An aspartate on a helix of thioredoxin, the target here, meets both the backbone and the side chains of a nanobody's CDR3 loop. The structures and the effects of each change described below are computed predictions, not measurements.

Thioredoxin sequence: MKQIHAYEELQSFLQNNEKALVYVMTTGCSVCHADYPKVKAIVTDVNIPSVYLLADEVPEAAGQLSLFSSPVVILFNHEKEYHRQARIIDFDMLKLRISQLLQEY

Starting nanobody sequence: QVQLQESGGGLVQAGGSLRLSCTTSGFTERLRSRSWFRQAPGEEREFVGAIRWRDGKTYYADSVKGRFTISRDNAKNTFYLQMNSLKTEDTAVYYCAASFLGTRNVSNPFMYAYWGQGTQVTVSS

The predicted pose of the binder on its target:
């Protein structure tokens, strides 16, 4: 999973990928690091474009996306927020929402 | 709520056959894969095989290839594990599971959202 270091990188990523996942961590967040391999396993399995960022290192993204806790997982559809979870991630709900997002009709 | 229920377990002699069933109830239209796992006492849960619901493609652990076959009946929301040429090593509690994902990592239990309660299969020598 590629790391984003600037808000402009995130904007470019979302512009270039209709369906996307963004994983938000903070430095020193042990839950975020424990959850990272679970998020990575899901996104690798379904081939959804995905990036992560450290909210404490990308303050503009933190402000623009209201990243006031961690971890955060966000699904985007055509640059619009489709689904969000924060702090405690329900991975079964995440799998369901990804499955719904990727089902184009 | 989705529920899975196994049936068909029991005692069988080595070299024999059993057929397990897993009936799915509830909102099942988004369950894109179904699988069988097994667990012997004191061991971790082991992948047996899976079926992708959209097209019926099947996957098997090397230890069961050629002996076990997964099939389905869409009308009954049921899938099956036909176990032939059974060995004492096949003795375990067998679980069915289902996932929202058409997962490529079929052997990872983390990918499955729903699990049955298990059915005992005992293969005697």
């Amino acid at each position: 999973m590629k790391q984003i270091h600037a808000y402009e990188e995130l904007q470019s990523f979302l512009q270039n990928n209709e369906k996307a996942l963004v994983y938000v961590m903070t430095t020193g967040c042990s839950v975020c690091h424990a959850d990272y391999p679970k998020v990575k396993a899901i996104v690798t399995d379904v081939n959804i474009p995905s990036v992560y960022l450290l909210a404490d290192e990308v303050p503009e993204a933190a402000g623009q996306l209201s990243l006031f806790s961690s971890p955060v997982v966000i699904l985007f559809n055509h640059e619009k927020e489709y689904h969000r979870q924060a702090r405690i991630i329900d991975f079964d709900m995440l799998k369901l929402r990804i499955s719904q997002l990727l089902q184009e009709y | 709520q989705v529920q899975l229920q196994e049936s068909g377990g029991g005692l069988v002699q080595a070299g024999g056959s059993l057929r397990l069933s897993c009936t799915t109830s509830g909102f099942t239209e988004r369950l894109r894969s179904r699988s069988w796992f097994r667990q012997a006492p004191g061991e971790e849960r082991e992948f047996v095989g899976a079926i992708r619901w959209r097209d019926g493609k099947t996957y098997y652990a090397d230890s069961v290839k050629g002996r076990f076959t997964i099939s389905r009946d869409n009308a009954k929301n049921t899938f099956y594990l036909q176990m032939n040429s059974l060995k004492t090593e096949d003795t375990a509690v067998y679980y069915c599971a289902a996932s929202f994902l058409g997962t490529r990592n079929v052997s990872n239990p983390f990918m499955y959202a729903y699990w049955g309660q298990g059915t005992q299969v005992t293969v005697s020598s």

Numbering runs sequentially along each chain, not by an antibody scheme. The aspartate is target D45, which hydrogen-bonds to the backbone of binder R104 and N105. Binder F100, L101, F110, M111 and A113, also in CDR3, lie against helical residues of the target, while R30 in CDR1 touches target Q100. Each trial alters the parent, meaning the best design so far.

## Trial 1: M111L

One would expect the M111L variant to bind far more weakly than the parent. The methionine rests against target I42 and D45, whereas the leucine variant has no reliable placement. Both side chains are hydrophobic, and the contacts do not explain so large a loss.

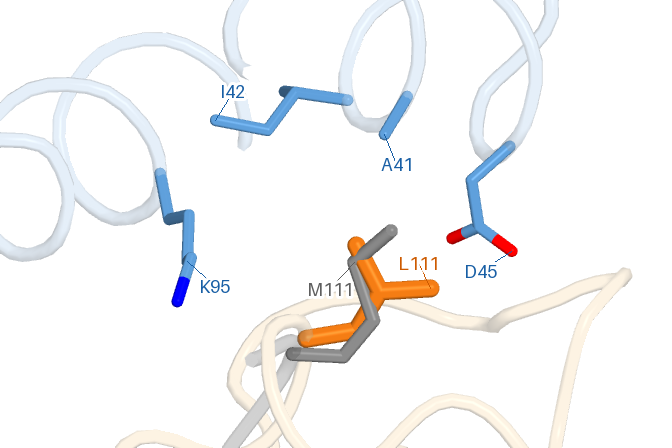
M111L beside target A41, I42, D45 and K95, with the old side chain gray, the new one orange and target residues blue. Dashes in these pictures mark polar contacts in a single prediction; the text follows the consensus of the predictions, so the two can differ.

## Trial 2: L101F

L101F gives a binder predicted to be much looser than the parent. Leucine sits against target V46 and K95, and with phenylalanine no dependable complex emerges. The rigid ring may be too bulky for this space.

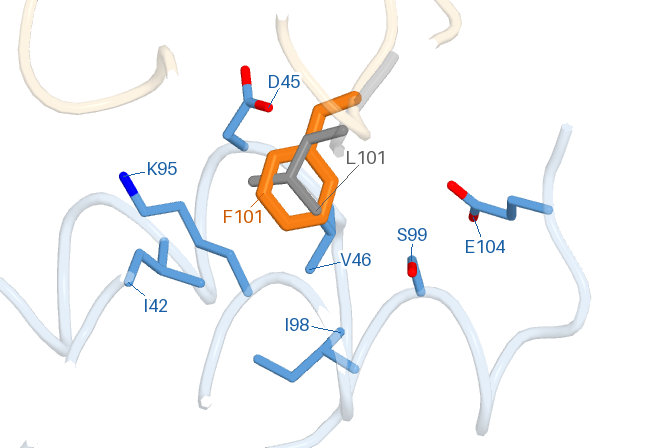
L101F among target I42, D45, V46, K95, I98, S99 and E104.

## Trial 3: T103W, R104N and M111D

Consider T103W, R104N and M111D together: they severely hurt predicted binding. In the parent, T103 grazes target D45, R104 lies against D45 and hydrogen-bonds to the backbone of target T44, and M111 touches target I42 and D45. The variant's position is uncertain. A carboxylate near D45 could be repelled, but no single change can be blamed.

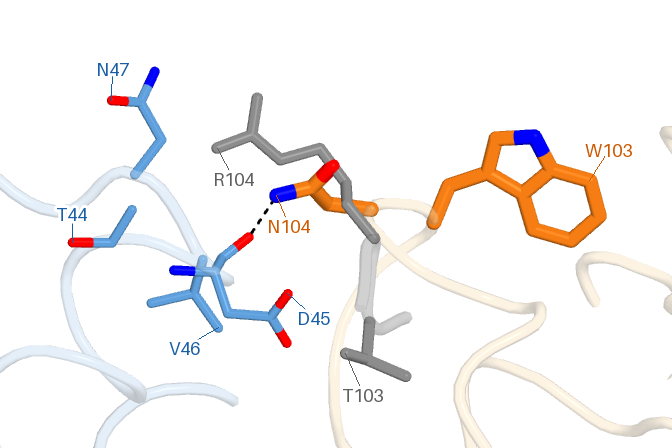
R104N and T103W near target T44, D45, V46 and N47.

## Trial 4: A113S

When A113S is modelled, the complex is stabilized. Alanine simply rests on target D92; serine keeps that contact and adds a hydrogen bond. A hydroxyl offers the carboxylate a donor for little extra bulk, which probably explains the gain. A113S is carried forward.

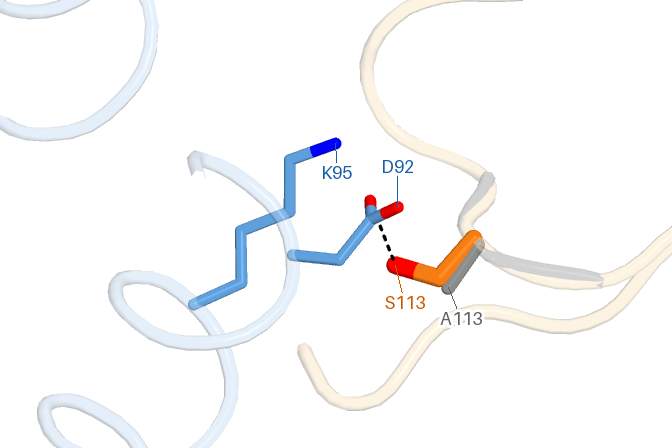
A113S beside target D92 and K95.

## Trial 5: L101D

The L101D variant is expected to bind far more weakly than the parent. Leucine's packing against target V46 and K95 gives way to an ill-defined complex. Although aspartate could in principle pair with the lysine, this result and L101F suggest a need for an aliphatic group of moderate size.

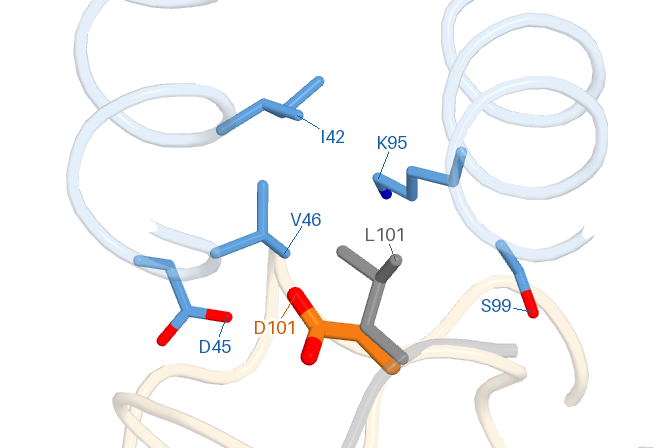
L101D laid onto the parent's pose, near target I42, D45, V46, K95 and S99.

## Trial 6: N105R

For N105R, the prediction is a looser binder than the parent. The hydrogen bond to target D45 survives, since it uses the binder's backbone. Elsewhere, binder R32 gains contact with target Y105 and binder R30 leaves target Q100. The longer side chain may shift the fit, but the local contacts show no clear cause.

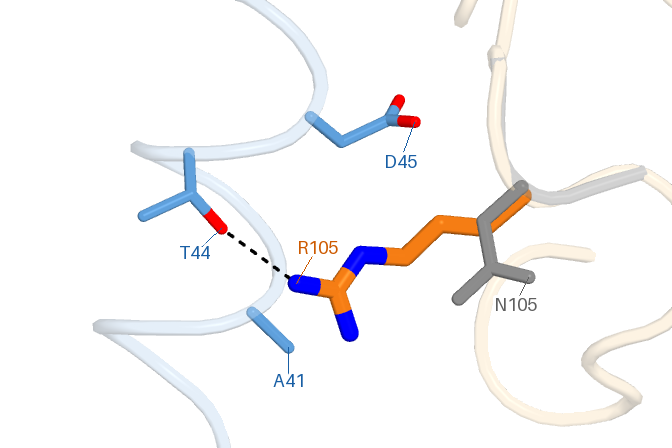
N105R near target A41, T44 and D45.

## Trial 7: M111D

Taken alone, M111D greatly harms predicted binding. In this parent, methionine lies against target A41 and D45; the aspartate variant cannot be placed with confidence. Shortening the side chain and bringing a negative charge toward D45 plausibly trades packing for repulsion.

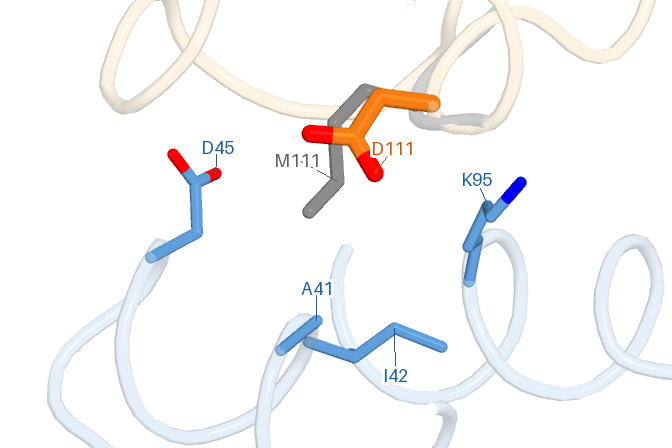
M111D superimposed on the parent's pose, with target A41, I42, D45 and K95.

## Trial 8: F110D

When F110D is modelled, the complex is strongly destabilized. The phenylalanine nestles against target K38, I42, F91 and K95, and its backbone hydrogen-bonds to K95. With aspartate, no trustworthy arrangement is found. The nearby lysine charges apparently cannot make up for the loss of a broad nonpolar surface.

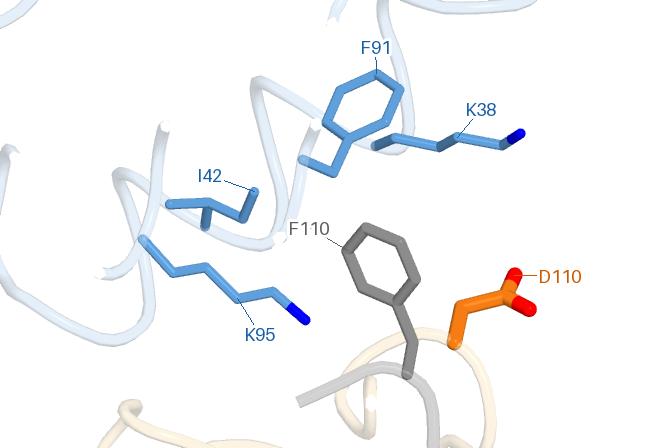
F110D among target K38, I42, F91 and K95.

## Trial 9: M111E

One would expect M111E to bind much less tightly than the parent. Methionine's contacts with target A41 and D45 have no reliable counterpart in the variant. Glutamate has more reach than aspartate yet also fares badly, suggesting that charge, and not just length, is the difficulty.

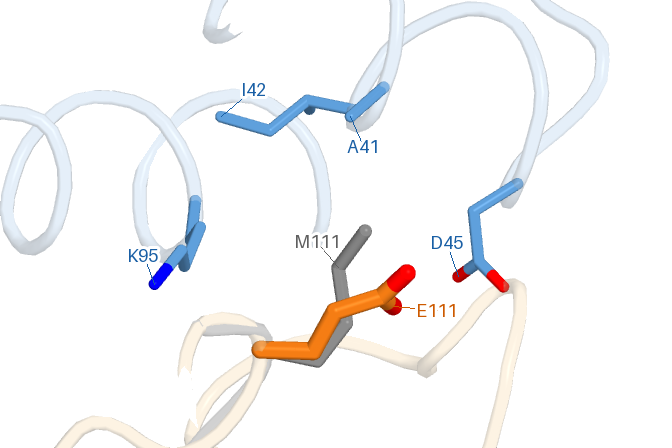
M111E laid onto the parent's pose, beside target A41, I42, D45 and K95.

## Trial 10: F110T

F110T yields a binder computed to be far looser than the parent. Its placement is unresolved, and threonine is probably too small to span target K38, I42, F91 and K95 as the ring does. Because threonine is neutral, the loss common to F110T and F110D points to the missing ring.

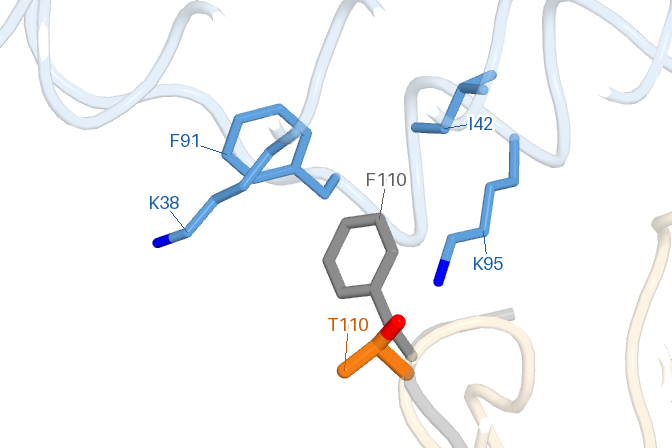
F110T superimposed on the parent's pose, among target K38, I42, F91 and K95.

## Trial 11: G102R, T103N and S113L

Take G102R, T103N and S113L together: they sharply reduce predicted binding. In the parent, G102 has no lasting target contact, T103 hydrogen-bonds to target D45, and S113 to target D92. The variant has no well-defined binding position. Leucine cannot make serine's side-chain hydrogen bond, and replacing glycine may strain the loop, but these effects cannot be separated.

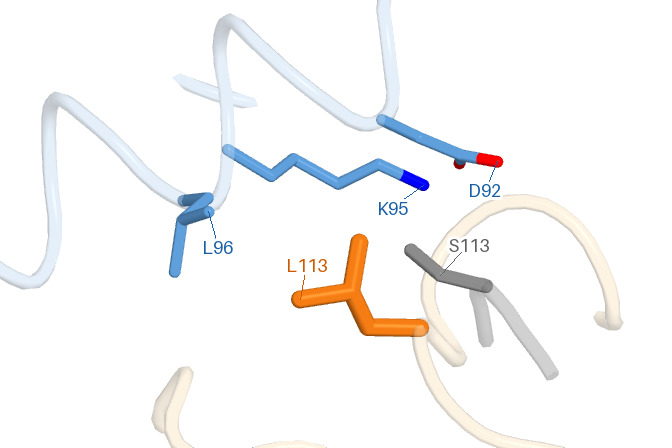
S113L beside target D92, K95 and L96.

## Trial 12: M111R

With M111R, the modelled complex is greatly destabilized. Methionine's place against target A41 and D45 might seem to invite a salt bridge, but the arginine variant finds no convincing fit. Both signs of charge fare poorly here, which suggests that the position serves mainly for nonpolar packing.

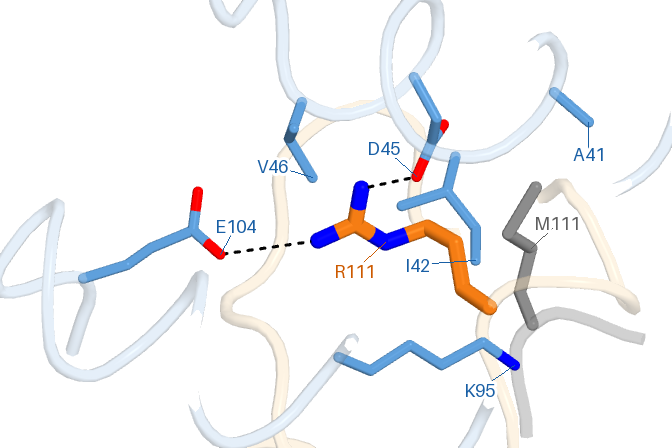
M111R near target A41, I42, D45, V46, K95 and E104.

## Trial 13: M111L

The M111L variant is now expected to bind more tightly than the parent. Methionine touches target A41 and D45, whereas leucine touches I42 and D45; binder R30 also loses its packing against target Q100. Leucine against isoleucine is a plausible hydrophobic match, and M111L is carried forward.

The same change fares very badly in trial 1, where the only difference is alanine at binder position 113. The bond from S113 to target D92 may steady the loop enough to accept leucine, although the contacts do not establish this.

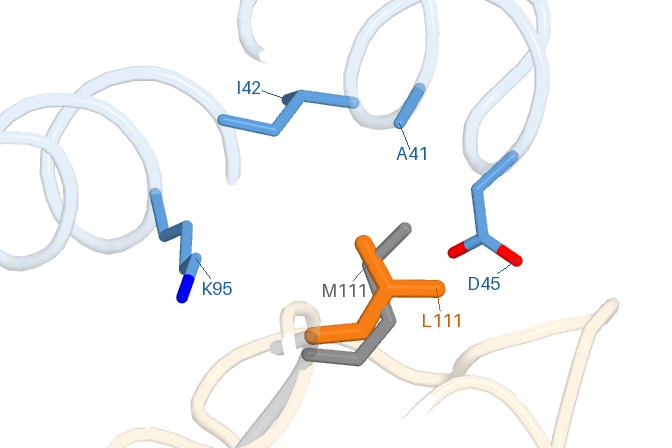
M111L beside target A41, I42, D45 and K95.

## Trial 14: R30T, G102V and T103V

R30T, G102V and T103V together give a binder predicted to be tighter than the parent. R30 only brushes target L96 and Q100, and T30 makes no persistent contact. V102 reaches target E104, where glycine had no steady partner, while V103 gives up threonine's hydrogen bond and merely grazes target D45.

Elsewhere, binder R54 gains contact with target Y105, binder F100 loses a backbone hydrogen bond to target S99, and binder F110 loses its packing on target K95. New packing may outweigh these losses, but no change is tested alone. All three are carried forward.

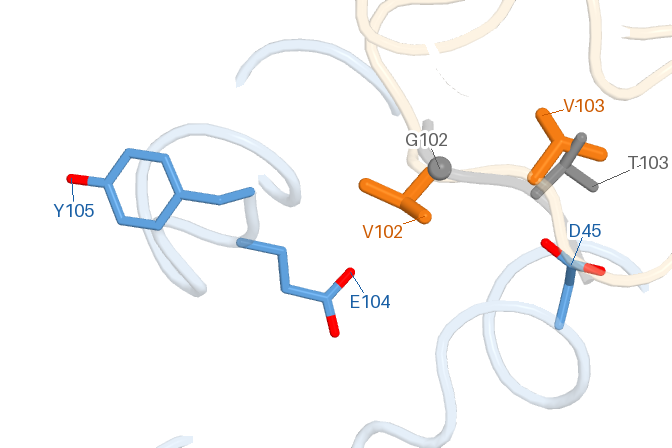
G102V and T103V near target D45, E104 and Y105.

## Trial 15: F100P

Consider F100P: it helps predicted binding. In this parent the phenylalanine touches only target L96, whereas proline lies against both K95 and L96. Proline offers a compact nonpolar ring and restricts the backbone, which may hold CDR3 in a suitable shape. F100P is carried forward.

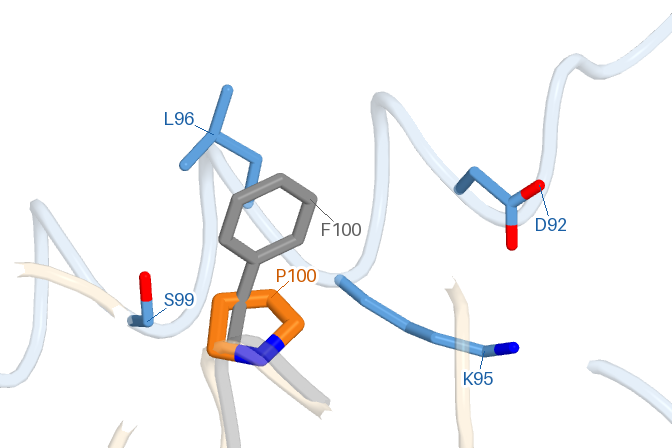
F100P beside target D92, K95, L96 and S99.

## Trial 16: G56D, P100F and V106L

When G56D, P100F and V106L are modelled together, the complex is destabilized. Binder positions 56, in CDR2, and 106, in CDR3, have no steady target contact before or after. The restored F100 touches target D92, K95 and L96, and its backbone hydrogen-bonds to target S99. Binder T30 gains contact with target L96, but binder L101 loses target I98.

The added contacts thus bring no net benefit. Losing proline is a plausible cause given trial 15, though the other changes may contribute. The parent is retained.

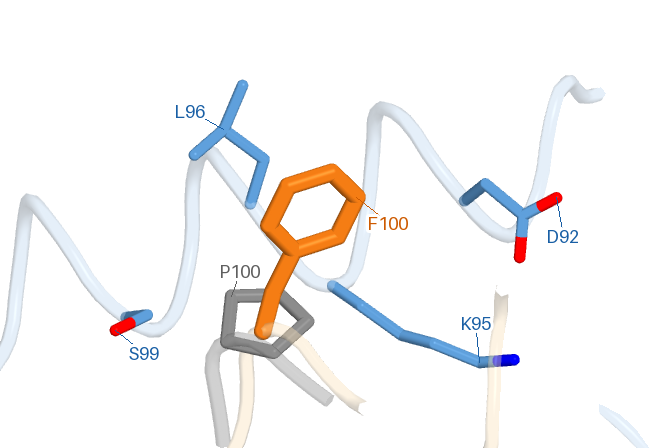
P100F beside target D92, K95, L96 and S99.

## What the target asks of a binder

The best design is that of trial 15, which carries R30T, F100P, G102V, T103V, M111L and A113S. It is predicted to bind far better than the starting nanobody, with a confidently modelled interface.

Final nanobody sequence: QVQLQESGGGLVQAGGSLRLSCTTSGFTETLRSRSWFRQAPGEEREFVGAIRWRDGKTYYADSVKGRFTISRDNAKNTFYLQMNSLKTEDTAVYYCAASPLVVRNVSNPFLYSYWGQGTQVTVSS

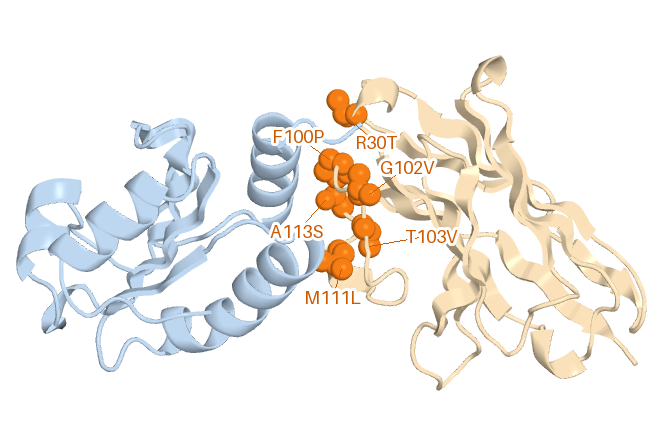
The whole final complex, with the target pale blue, the binder pale orange and side chains that differ from the start as orange spheres.

The predictions favor an interface carried by CDR3, with closely fitted nonpolar side chains. These are leucine at 101 against target V46, K95 and I98, phenylalanine at 110 against target K38, I42 and F91, and proline at 100 against target K95 and L96. At 111, facing target I42 and D45, leucine is favored over methionine with serine at 113, but not with alanine there.

Polar contacts complete the fit. Binder S113 supplies a small hydrogen-bond donor to target D92, the backbone of binder R104 and N105 engages target D45, and the R104 side chain forms a salt bridge with target E104. Outside CDR3, binder R32 hydrogen-bonds to the backbone of target E104, and binder R54 rests on target Y105.

The predictions disfavor aspartate or phenylalanine at binder position 101, small polar residues at 110, either charge at 111 and arginine at 105. Where the binder packs against a charged target residue at 101, 110 or 111, they favor a well-fitted hydrophobic side chain over the opposite charge.